The target is a LuxR family transcriptional regulator from Cyanobacteriota.

Target sequence: MDLNLQPRGDRGRLKEVEALLAGSSIVACMGDRLTLASFGMAVPIWSHLRAAVTTAEEALERVREHNPDLLIATEDLEQGYGIALVQAVERLHPPTRTLIFLRRENPLVVNEALEAGADGVMFVSSIGQARGDFLKALECTRDGGVYYPEVVREMARESSPQDAATQKLLQDLSERELDVLKALTTGLSNREIAEHLVVSSETVKSHVSAIIGKLGVRDRTQAAIMAIRHGGQLIPSS

Starting binder sequence: SEEIEEAKEFFKFMEENYKDEKPDFVDPEELEAIEEFMKKFKKLLSSGNPVEKIDKLTLDFIEKMLKISEEKEKKKKK

Structure prediction before any mutation:
């Protein structure tokens, strides 16, 4: 699978972020105000922000109030826990997509964020780069996909126990279903999967539905998370 | 201190991306507020001011930016 995303200049990347955010609304929740300000200066999101808060309780209130398209959070907050906030939003506000930027770059925290169902998991160290993870996360999640960069996927696999039951479920998928699932874990949209596999987008949707059913998970995000954490050699991390 | 070093790095990023011309997709009022915040932040760092003053300055900046966004949304709903 060849994902040739041609780099543009830093100004071109910022313009793409603005285009991807057109008509979208954001609630941001981070551990301190300087981090919130720095994030906003690194990426042109201010016209899309409805709230920028530092506690989980305030973030939940703002999510209820604004029904945002996007929650952006860090794990450590002034009060509360950002991964628990992500989990609550995923459960209570399903249309809201969740992106979490982790300060702690360790496998246990990465897996905690994945277990919460975050649609994108990235590191704070990647904020401030126009060509960085945030633009890729917006591109991947816009159409219902996920974004887990290679380093995140590798950490998830390293800290997850071998699970023979999950391996059997994955082995019972058809070859086409497994190809679709692999593509989901790398952040491809249904349209991109259809192009790579030379099938219709409706065929891809059918495969995604079948995968969700066979794996016994809630949605495509959970299917991708299960595959990344427990897929073994059937789902390579690189 | 880590947050301060991150902010300095983001300030450098912001300056490098807009040094030649101001992009027309960034609201001029937002850009003015960002420039004012950066100037005041650098002044506080050089004077050795306490973290509480930096937090207050940052809160005021965020509130100003959110107010600009809210005003723009009201204009769109007309």
């Amino acid at each position: 699978m060849d994902l040739n995303l041609q780099p543009r200049g830093d100004r071109g990347r910022l313009k793409e972020v603005e285009a991807l955010l057109a008509g979208s609304s954001i609630v941001a929740c981070m551990g301190d105000r300087l981090t919130l300000a720095s994030f906003g200066m690194a990426v042109p999101i201010w016209s899309h922000l409805r709230a920028a808060v530092t506690t989980a309780e305030e973030a939940l209130e703002r999510v209820r109030e604004h029904n945002p398209d996007l929650l952006i959070a860090t794990e450590d907050l002034e009060q509360g826990y950002g991964i628990a906030l992500v989990q609550a939003v995923e459960r209570l506000h399903p249309p809201t997509r969740t992106l979490i930027f982790l300060r702690r770059e360790n496998p246990l925290v990465v897996n905690e964020a994945l277990e919460a169902g975050a649609d994108g998991v990235m590191f704070v160290s990647s904020i401030g780069q126009a060509r960085g993870d945030f633009l890729k996360a917006l591109e991947c999640t816009r159409d219902g996909g996920v974004y887990y960069p290679e380093v995140v996927r590798e950490m998830a696999r390293e800290s997850s126990p071998q699970d023979a039951a999950t391996q059997k479920l994955l082995q019972d998928l058809s070859e086409r279903e497994l190809d679709v699932l692999k593509a989901l874990t790398t952040g491809l949209s249904n349209r991109e999967i259809a192009e790579h596999l030379v099938v219709s987008s409706e065929t891809v949707k059918s495969h995604v539905s079948a995968i969700i059913g066979k794996l016994g998970v809630r949605d495509r995000t959970q299917a991708a998370i299960m595959a990344i954490r427990h897929g073994g050699q059937l789902i390579p991390s690189s | 201190s880590e947050e301060i070093e991150e902010a300095k790095e983001f300030f450098k990023f912001m300056e490098e991306n807009y040094k030649d011309e101001k992009p027309d997709f960034v609201d001029p009022e937002e850009l003015e507020a960002i420039e004012e915040f950066m100037k005041k932040f650098k002044k506080l760092l050089s004077s050795g001011n306490p973290v509480e003053k930096i937090d207050k300055l940052t809160l005021d900046f965020i509130e100003k930016m959110l107010k600009i966004s809210e005003e723009k949304e009201k204009k769109k709903k007309k």

All structures and effects on binding described here are computational predictions, and none has been measured.

## Variant 1: E9R

With E9R applied, binding to the target is predicted to strengthen. Binder E9, in helix 1, has no stable partner, whereas arginine hydrogen-bonds to the backbone of target I127, probably aided by its length and donor groups. Binder F13 and E30 also gain packing against target D10 and S47, respectively. E9R enters the parent sequence.

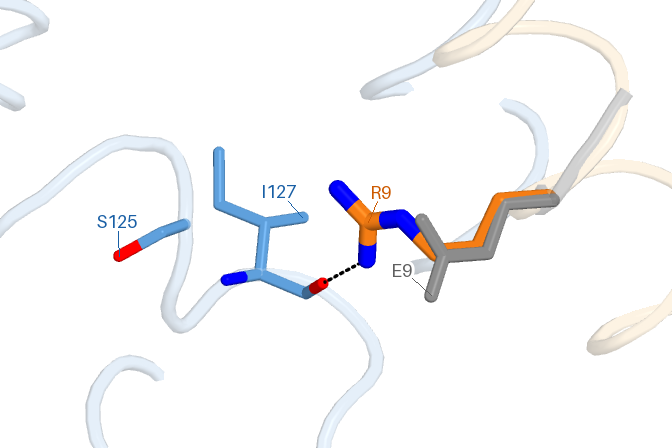
E9R near target S125 and I127, with the old side chain in gray, the new one in orange and target residues in blue. Dashes in these pictures mark polar contacts in a single prediction; some don't hold up in repeat predictions, and the text doesn't count them.

## Variant 2: F13M, E16N, N17F, E30D

Relative to the parent sequence, this variant is predicted to bind less well. Binder M13 loses the phenylalanine's packing on target D10 and A42, and the shorter D30 no longer reaches target S47. Binder F17 picks up A42 and a backbone hydrogen bond to target R11, which N16 only grazes. The losses may outweigh these gains, but no substitution is isolated, and none is kept.

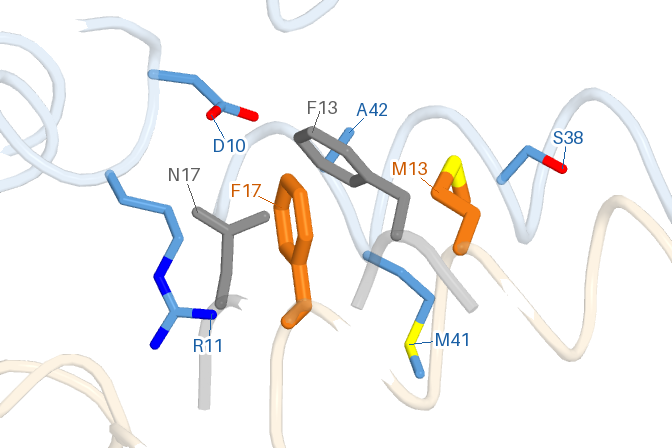
N17F and F13M near target D10, R11 and A42, with the old binder superposed on the new pose.

## Variant 3: R9T, F13L, Y18R, I34M

In predicted binding, this variant roughly ties with the parent sequence. Binder T9 loses the hydrogen bond to target I127, R18 loses the tyrosine's packing on target L14, and L13 moves to target G128. Binder M34 preserves the contact with target M41. New packing by binder F10 and I62 may offset the losses. The parent sequence is retained.

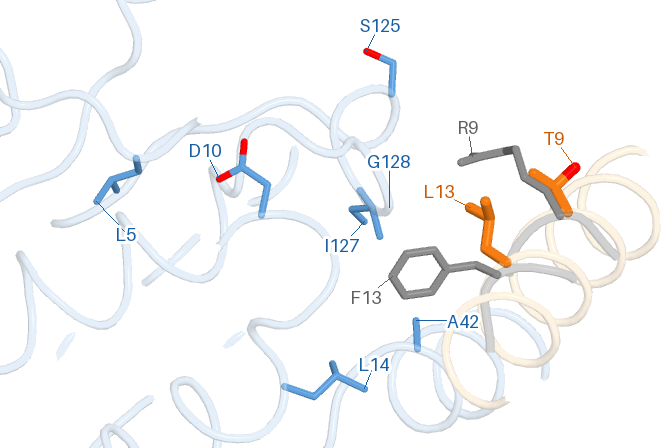
F13L and R9T near target D10, A42, I127 and G128.

## Variant 4: S69R

Introducing S69R is expected to weaken binding. Binder S69, in helix 3, hydrogen-bonds to the backbone of target W46, S47 and L49. Arginine adds packing but keeps only the L49 bond and places a positive charge beside target R50. Binder L66 also loses contact with target A51. In this background, the exchange appears unfavorable, and it is not kept.

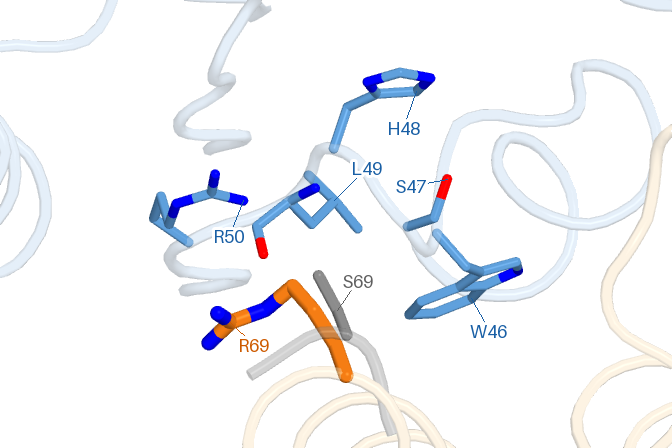
S69R beside target W46, S47, L49 and R50.

## Variant 5: E30Y

The E30Y variant is predicted to bind about as well as the parent sequence. In binder helix 2, tyrosine trades a hydrogen bond to the backbone of target S47 for packing on both W46 and S47. Binder S69 loses its own S47 contacts, so gains and losses plausibly cancel. The parent sequence stays unchanged.

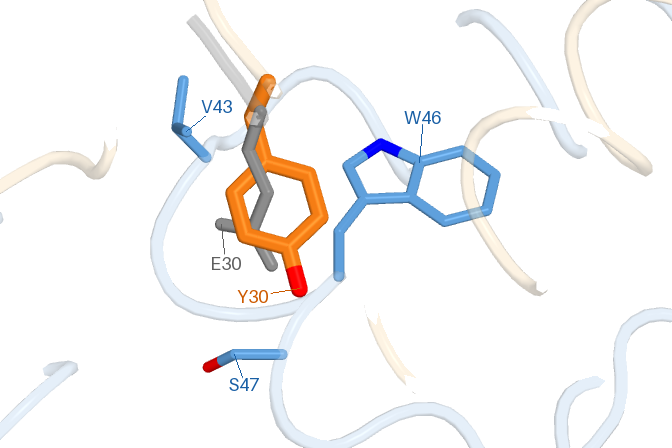
E30Y beside target W46 and S47.

## Variant 6: E21Q

For E21Q, predicted binding favors the parent sequence. Binder loop residue 21 keeps its backbone hydrogen bond to target R11, but neutral glutamine cannot maintain the salt bridge. The lost charge pair is a likely cause, although the pose also shifts and rearranges the contacts of helix 1. E21 is retained.

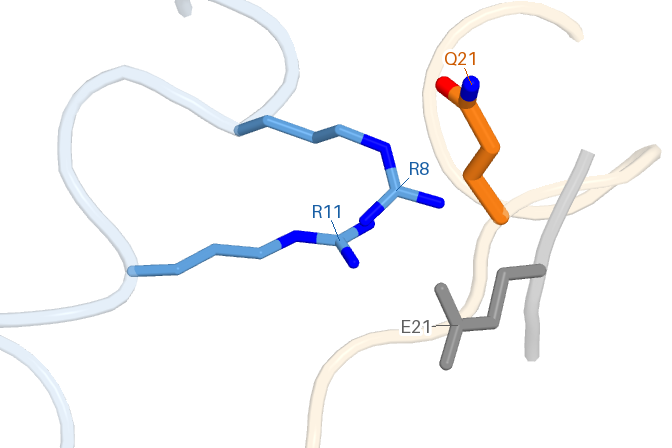
E21Q near target R8 and R11, with the old binder superposed on the new pose.

## Variant 7: L66V

With L66V, binding is expected to weaken sharply. Binder L66, in helix 3, spans target L49 and A51, whereas valine touches only L49, and the pose shifts. Valine is shorter and less favorable in helices, which may explain why a seemingly conservative change costs so much. L66 is retained.

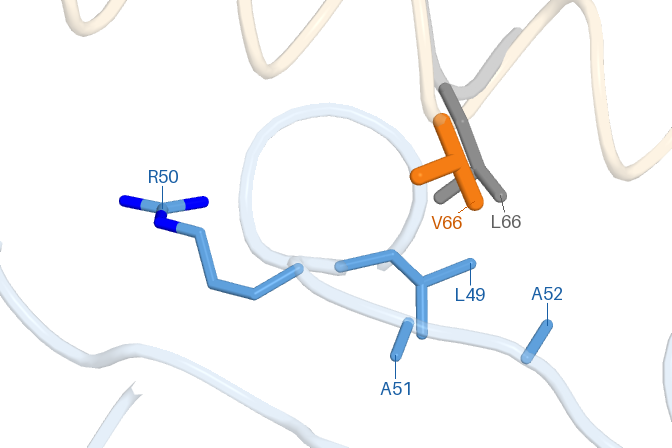
L66V beside target L49 and A51.

## Variant 8: E6R

Compared with the parent sequence, the E6R variant is predicted to bind better. Binder E6 forms a salt bridge with target R103. In a shifted pose, arginine instead pairs with target D32, hydrogen-bonds to T35 and the M1 backbone, and packs on M1 and L34. Binder E3 also ceases to sit near the like-charged D32. A cation appears to suit this acidic spot, and E6R joins E9R in the parent sequence.

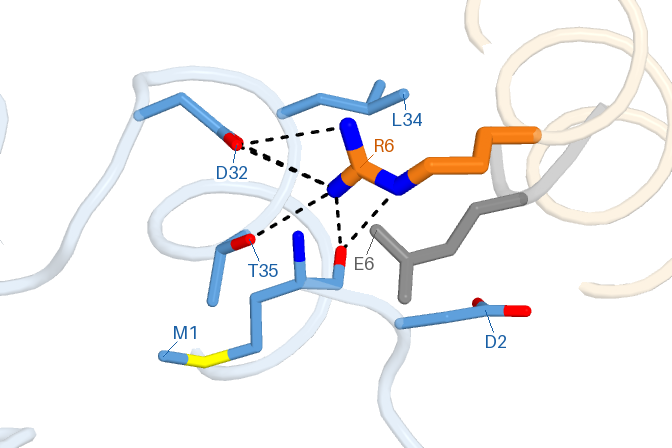
E6R near target M1, D32, L34 and T35, with the old binder superposed on the new pose.

## Variant 9: R6E, F13R, F41L, L66M

The predicted advantage here lies with the parent sequence, by a wide margin. The pose shifts, and binder E6 loses the arginine's bonds to target D32 and T35. Binder R13 leaves target L5, M41 and A42 for M1, L41 only brushes target L34, and M66 misses target A51. The changes at binder positions 6 and 66 echo the single substitutions, though their shares cannot be separated. None is kept.

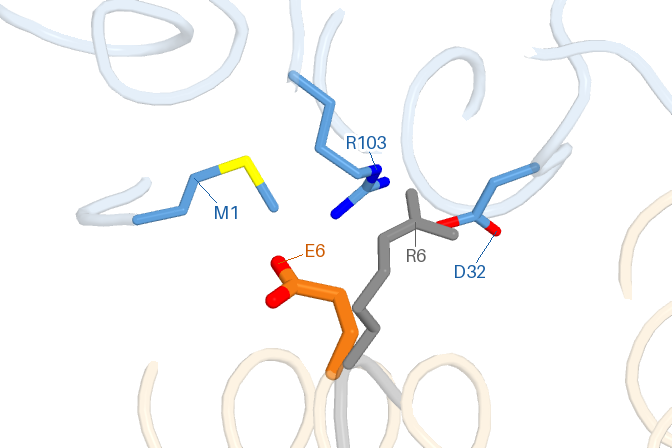
R6E near target M1, D32 and R103, with the old binder superposed on the new pose.

## Variant 10: N17K, P23G, M38L, L59E

With these substitutions, predicted binding remains about the same. Binder K17 exchanges a backbone hydrogen bond to target R11 for packing on target M41 and A42, and E59 adds a salt bridge to target R33. Binder G23 and L38 make no lasting contacts. Binder F10 and Y18 lose their hold on target M41, perhaps cancelling the gains. The parent sequence is retained.

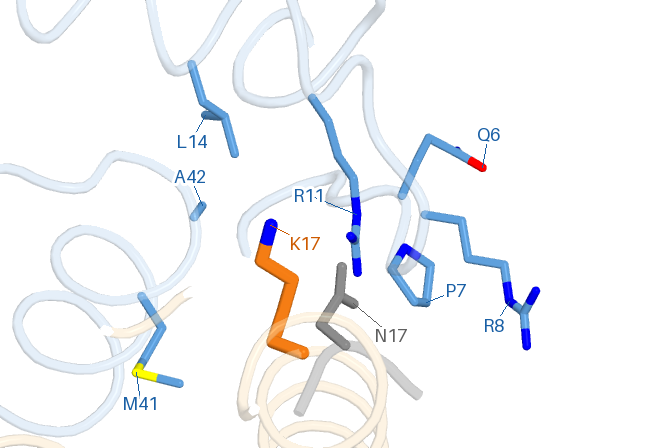
N17K near target R11, M41 and A42.

## Variant 11: N17K

The variant carrying only N17K is predicted to bind much like the parent sequence. The lysine again gives up the target R11 hydrogen bond and packs on target M41, while binder Y18 loses its hydrogen bond to the M41 backbone. This looks like an even trade, and N17 stays.

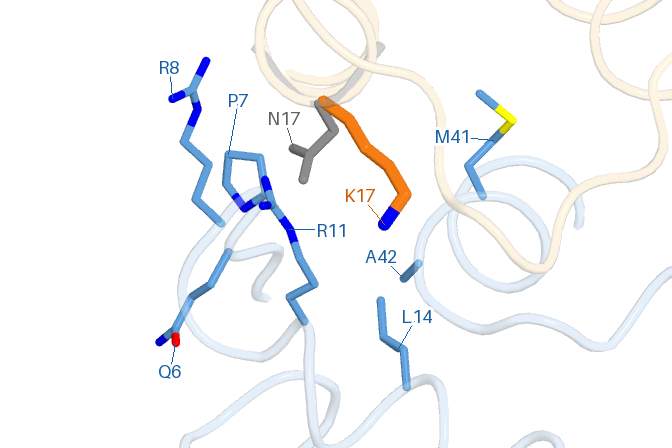
N17K alone, near target R11 and M41.

## Variant 12: R6F

For R6F, the parent sequence has the advantage in predicted binding. Phenylalanine packs on target T35, S38, V124 and I127 but cannot form the arginine's salt bridge or hydrogen bonds. The pose shifts, returning binder E3 to the vicinity of target D32. Hydrophobic bulk seems a poor replacement for these polar interactions, and R6 is retained.

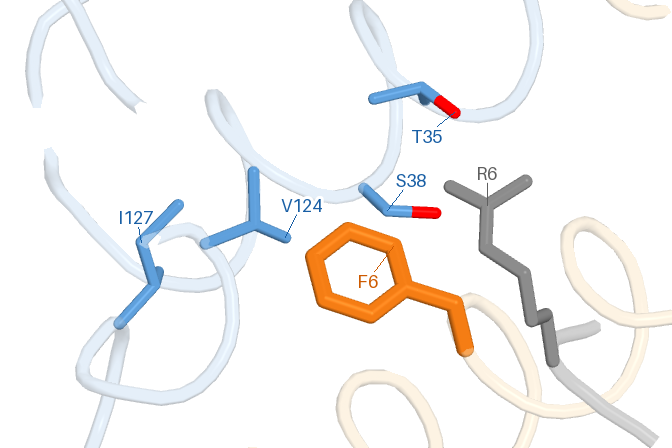
R6F near target T35, S38, V124 and I127, with the old binder superposed on the new pose.

## Variant 13: F13Y, T58L, M65Y, S69L

When these substitutions are applied, binding is expected to weaken greatly. In the parent sequence, binder F13 packs on target L5, M41 and A42, T58 on target R33, and M65 on target W46, while S69 hydrogen-bonds to the target backbone. All four replacements are larger, so crowding is possible, but the variant cannot be placed reliably and its contacts offer no explanation. None is kept.

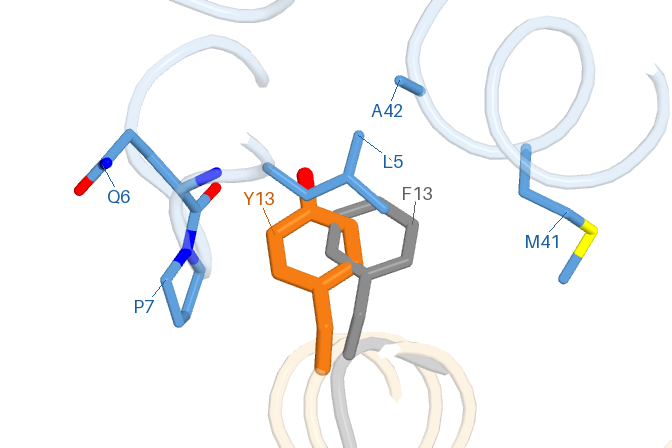
F13Y near target L5, M41 and A42, with the variant superposed on the earlier design's pose.

## Variant 14: F10I, F25M, E30Y, S69R

This variant is predicted to bind better than the parent sequence. In a shifted pose, binder I10 keeps only target L34, while binder M14 takes over packing on target A37 and S38. Binder M25 moves from target L14 and P44 to W46, and Y30 packs on target W46 and S47. Binder R69 contacts target S47, L49 and R50, despite sharing the charge of R50.

Tested singly in an earlier background, E30Y was about neutral and S69R unfavorable. The gain may therefore depend on the new pose or the accompanying substitutions, and none can be credited alone. All four enter the parent sequence.

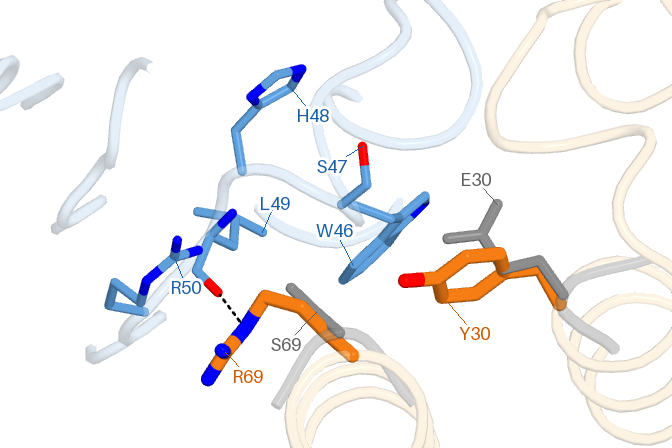
S69R and E30Y beside target W46, S47, L49 and R50.

## Variant 15: K22F, I34Y, D55N, F61Y

Predicted binding strongly favors the parent sequence over this variant. Binder K22 packs on target L14, A42, V43 and P44 and hydrogen-bonds to the M41 backbone, whereas F22 touches only target W46. Binder Y34 loses target M41, N55 forfeits the salt bridge to target R33, and Y61 loses target W46. The pose shifts, and any of these losses could contribute. None of the substitutions is kept.

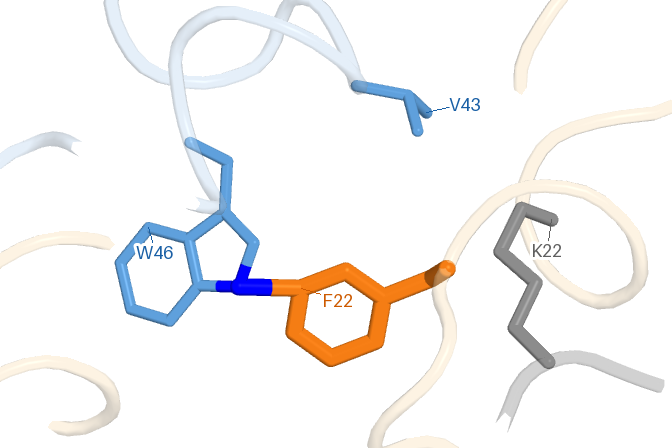
K22F near target V43 and W46, with the old binder superposed on the new pose.

## Final design and target preferences

The best design is variant 14, which carries E6R, E9R, F10I, F25M, E30Y and S69R. It is predicted to bind far better than the starting binder, with a confidently modelled interface.

Final binder sequence: SEEIERAKRIFKFMEENYKDEKPDMVDPEYLEAIEEFMKKFKKLLSSGNPVEKIDKLTLDFIEKMLKIREEKEKKKKK

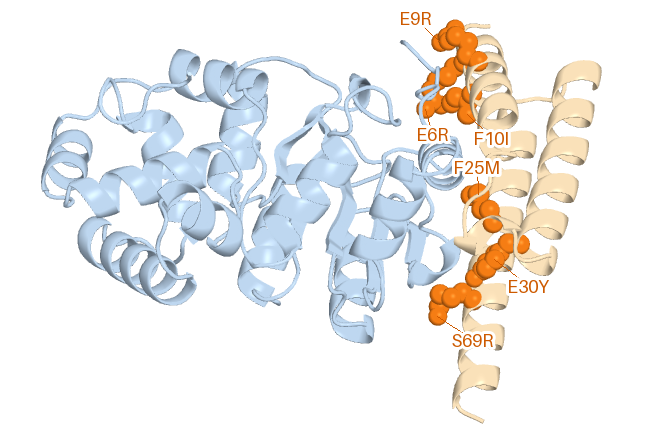
The final complex, with the target in pale blue, the binder in pale orange and side chains that differ from the start as orange spheres.

The predictions favor a hydrophobic binder face with polar residues at its edges. Binder I10, F41, I54 and T58 cover target L34; binder M14, Y18, I34, F37 and F61 surround target M41; and binder M25, Y30, F61 and M65 pack on target W46. Binder F13 lies against target S38 and A42. Among single substitutions, the clearest preference is for leucine over valine at binder position 66, where it reaches both target L49 and A51.

At the edges, the predictions favor arginine at binder position 6, facing target D32 and T35. Acidic binder D55 and E73 pair with target R33 and R50, respectively, and binder K22 and D24 hydrogen-bond to the target backbone at M41 and I45–S47. Binder R9 and E21 are favored in earlier poses, although neither makes a steady contact in the final one.

The predictions argue against shortening binder L66, placing glutamate or phenylalanine at position 6, and neutralizing E21 while it pairs with target R11. Enlarging several interface residues at once also fares poorly, and arginine at binder position 69 is supported only in combination with other changes.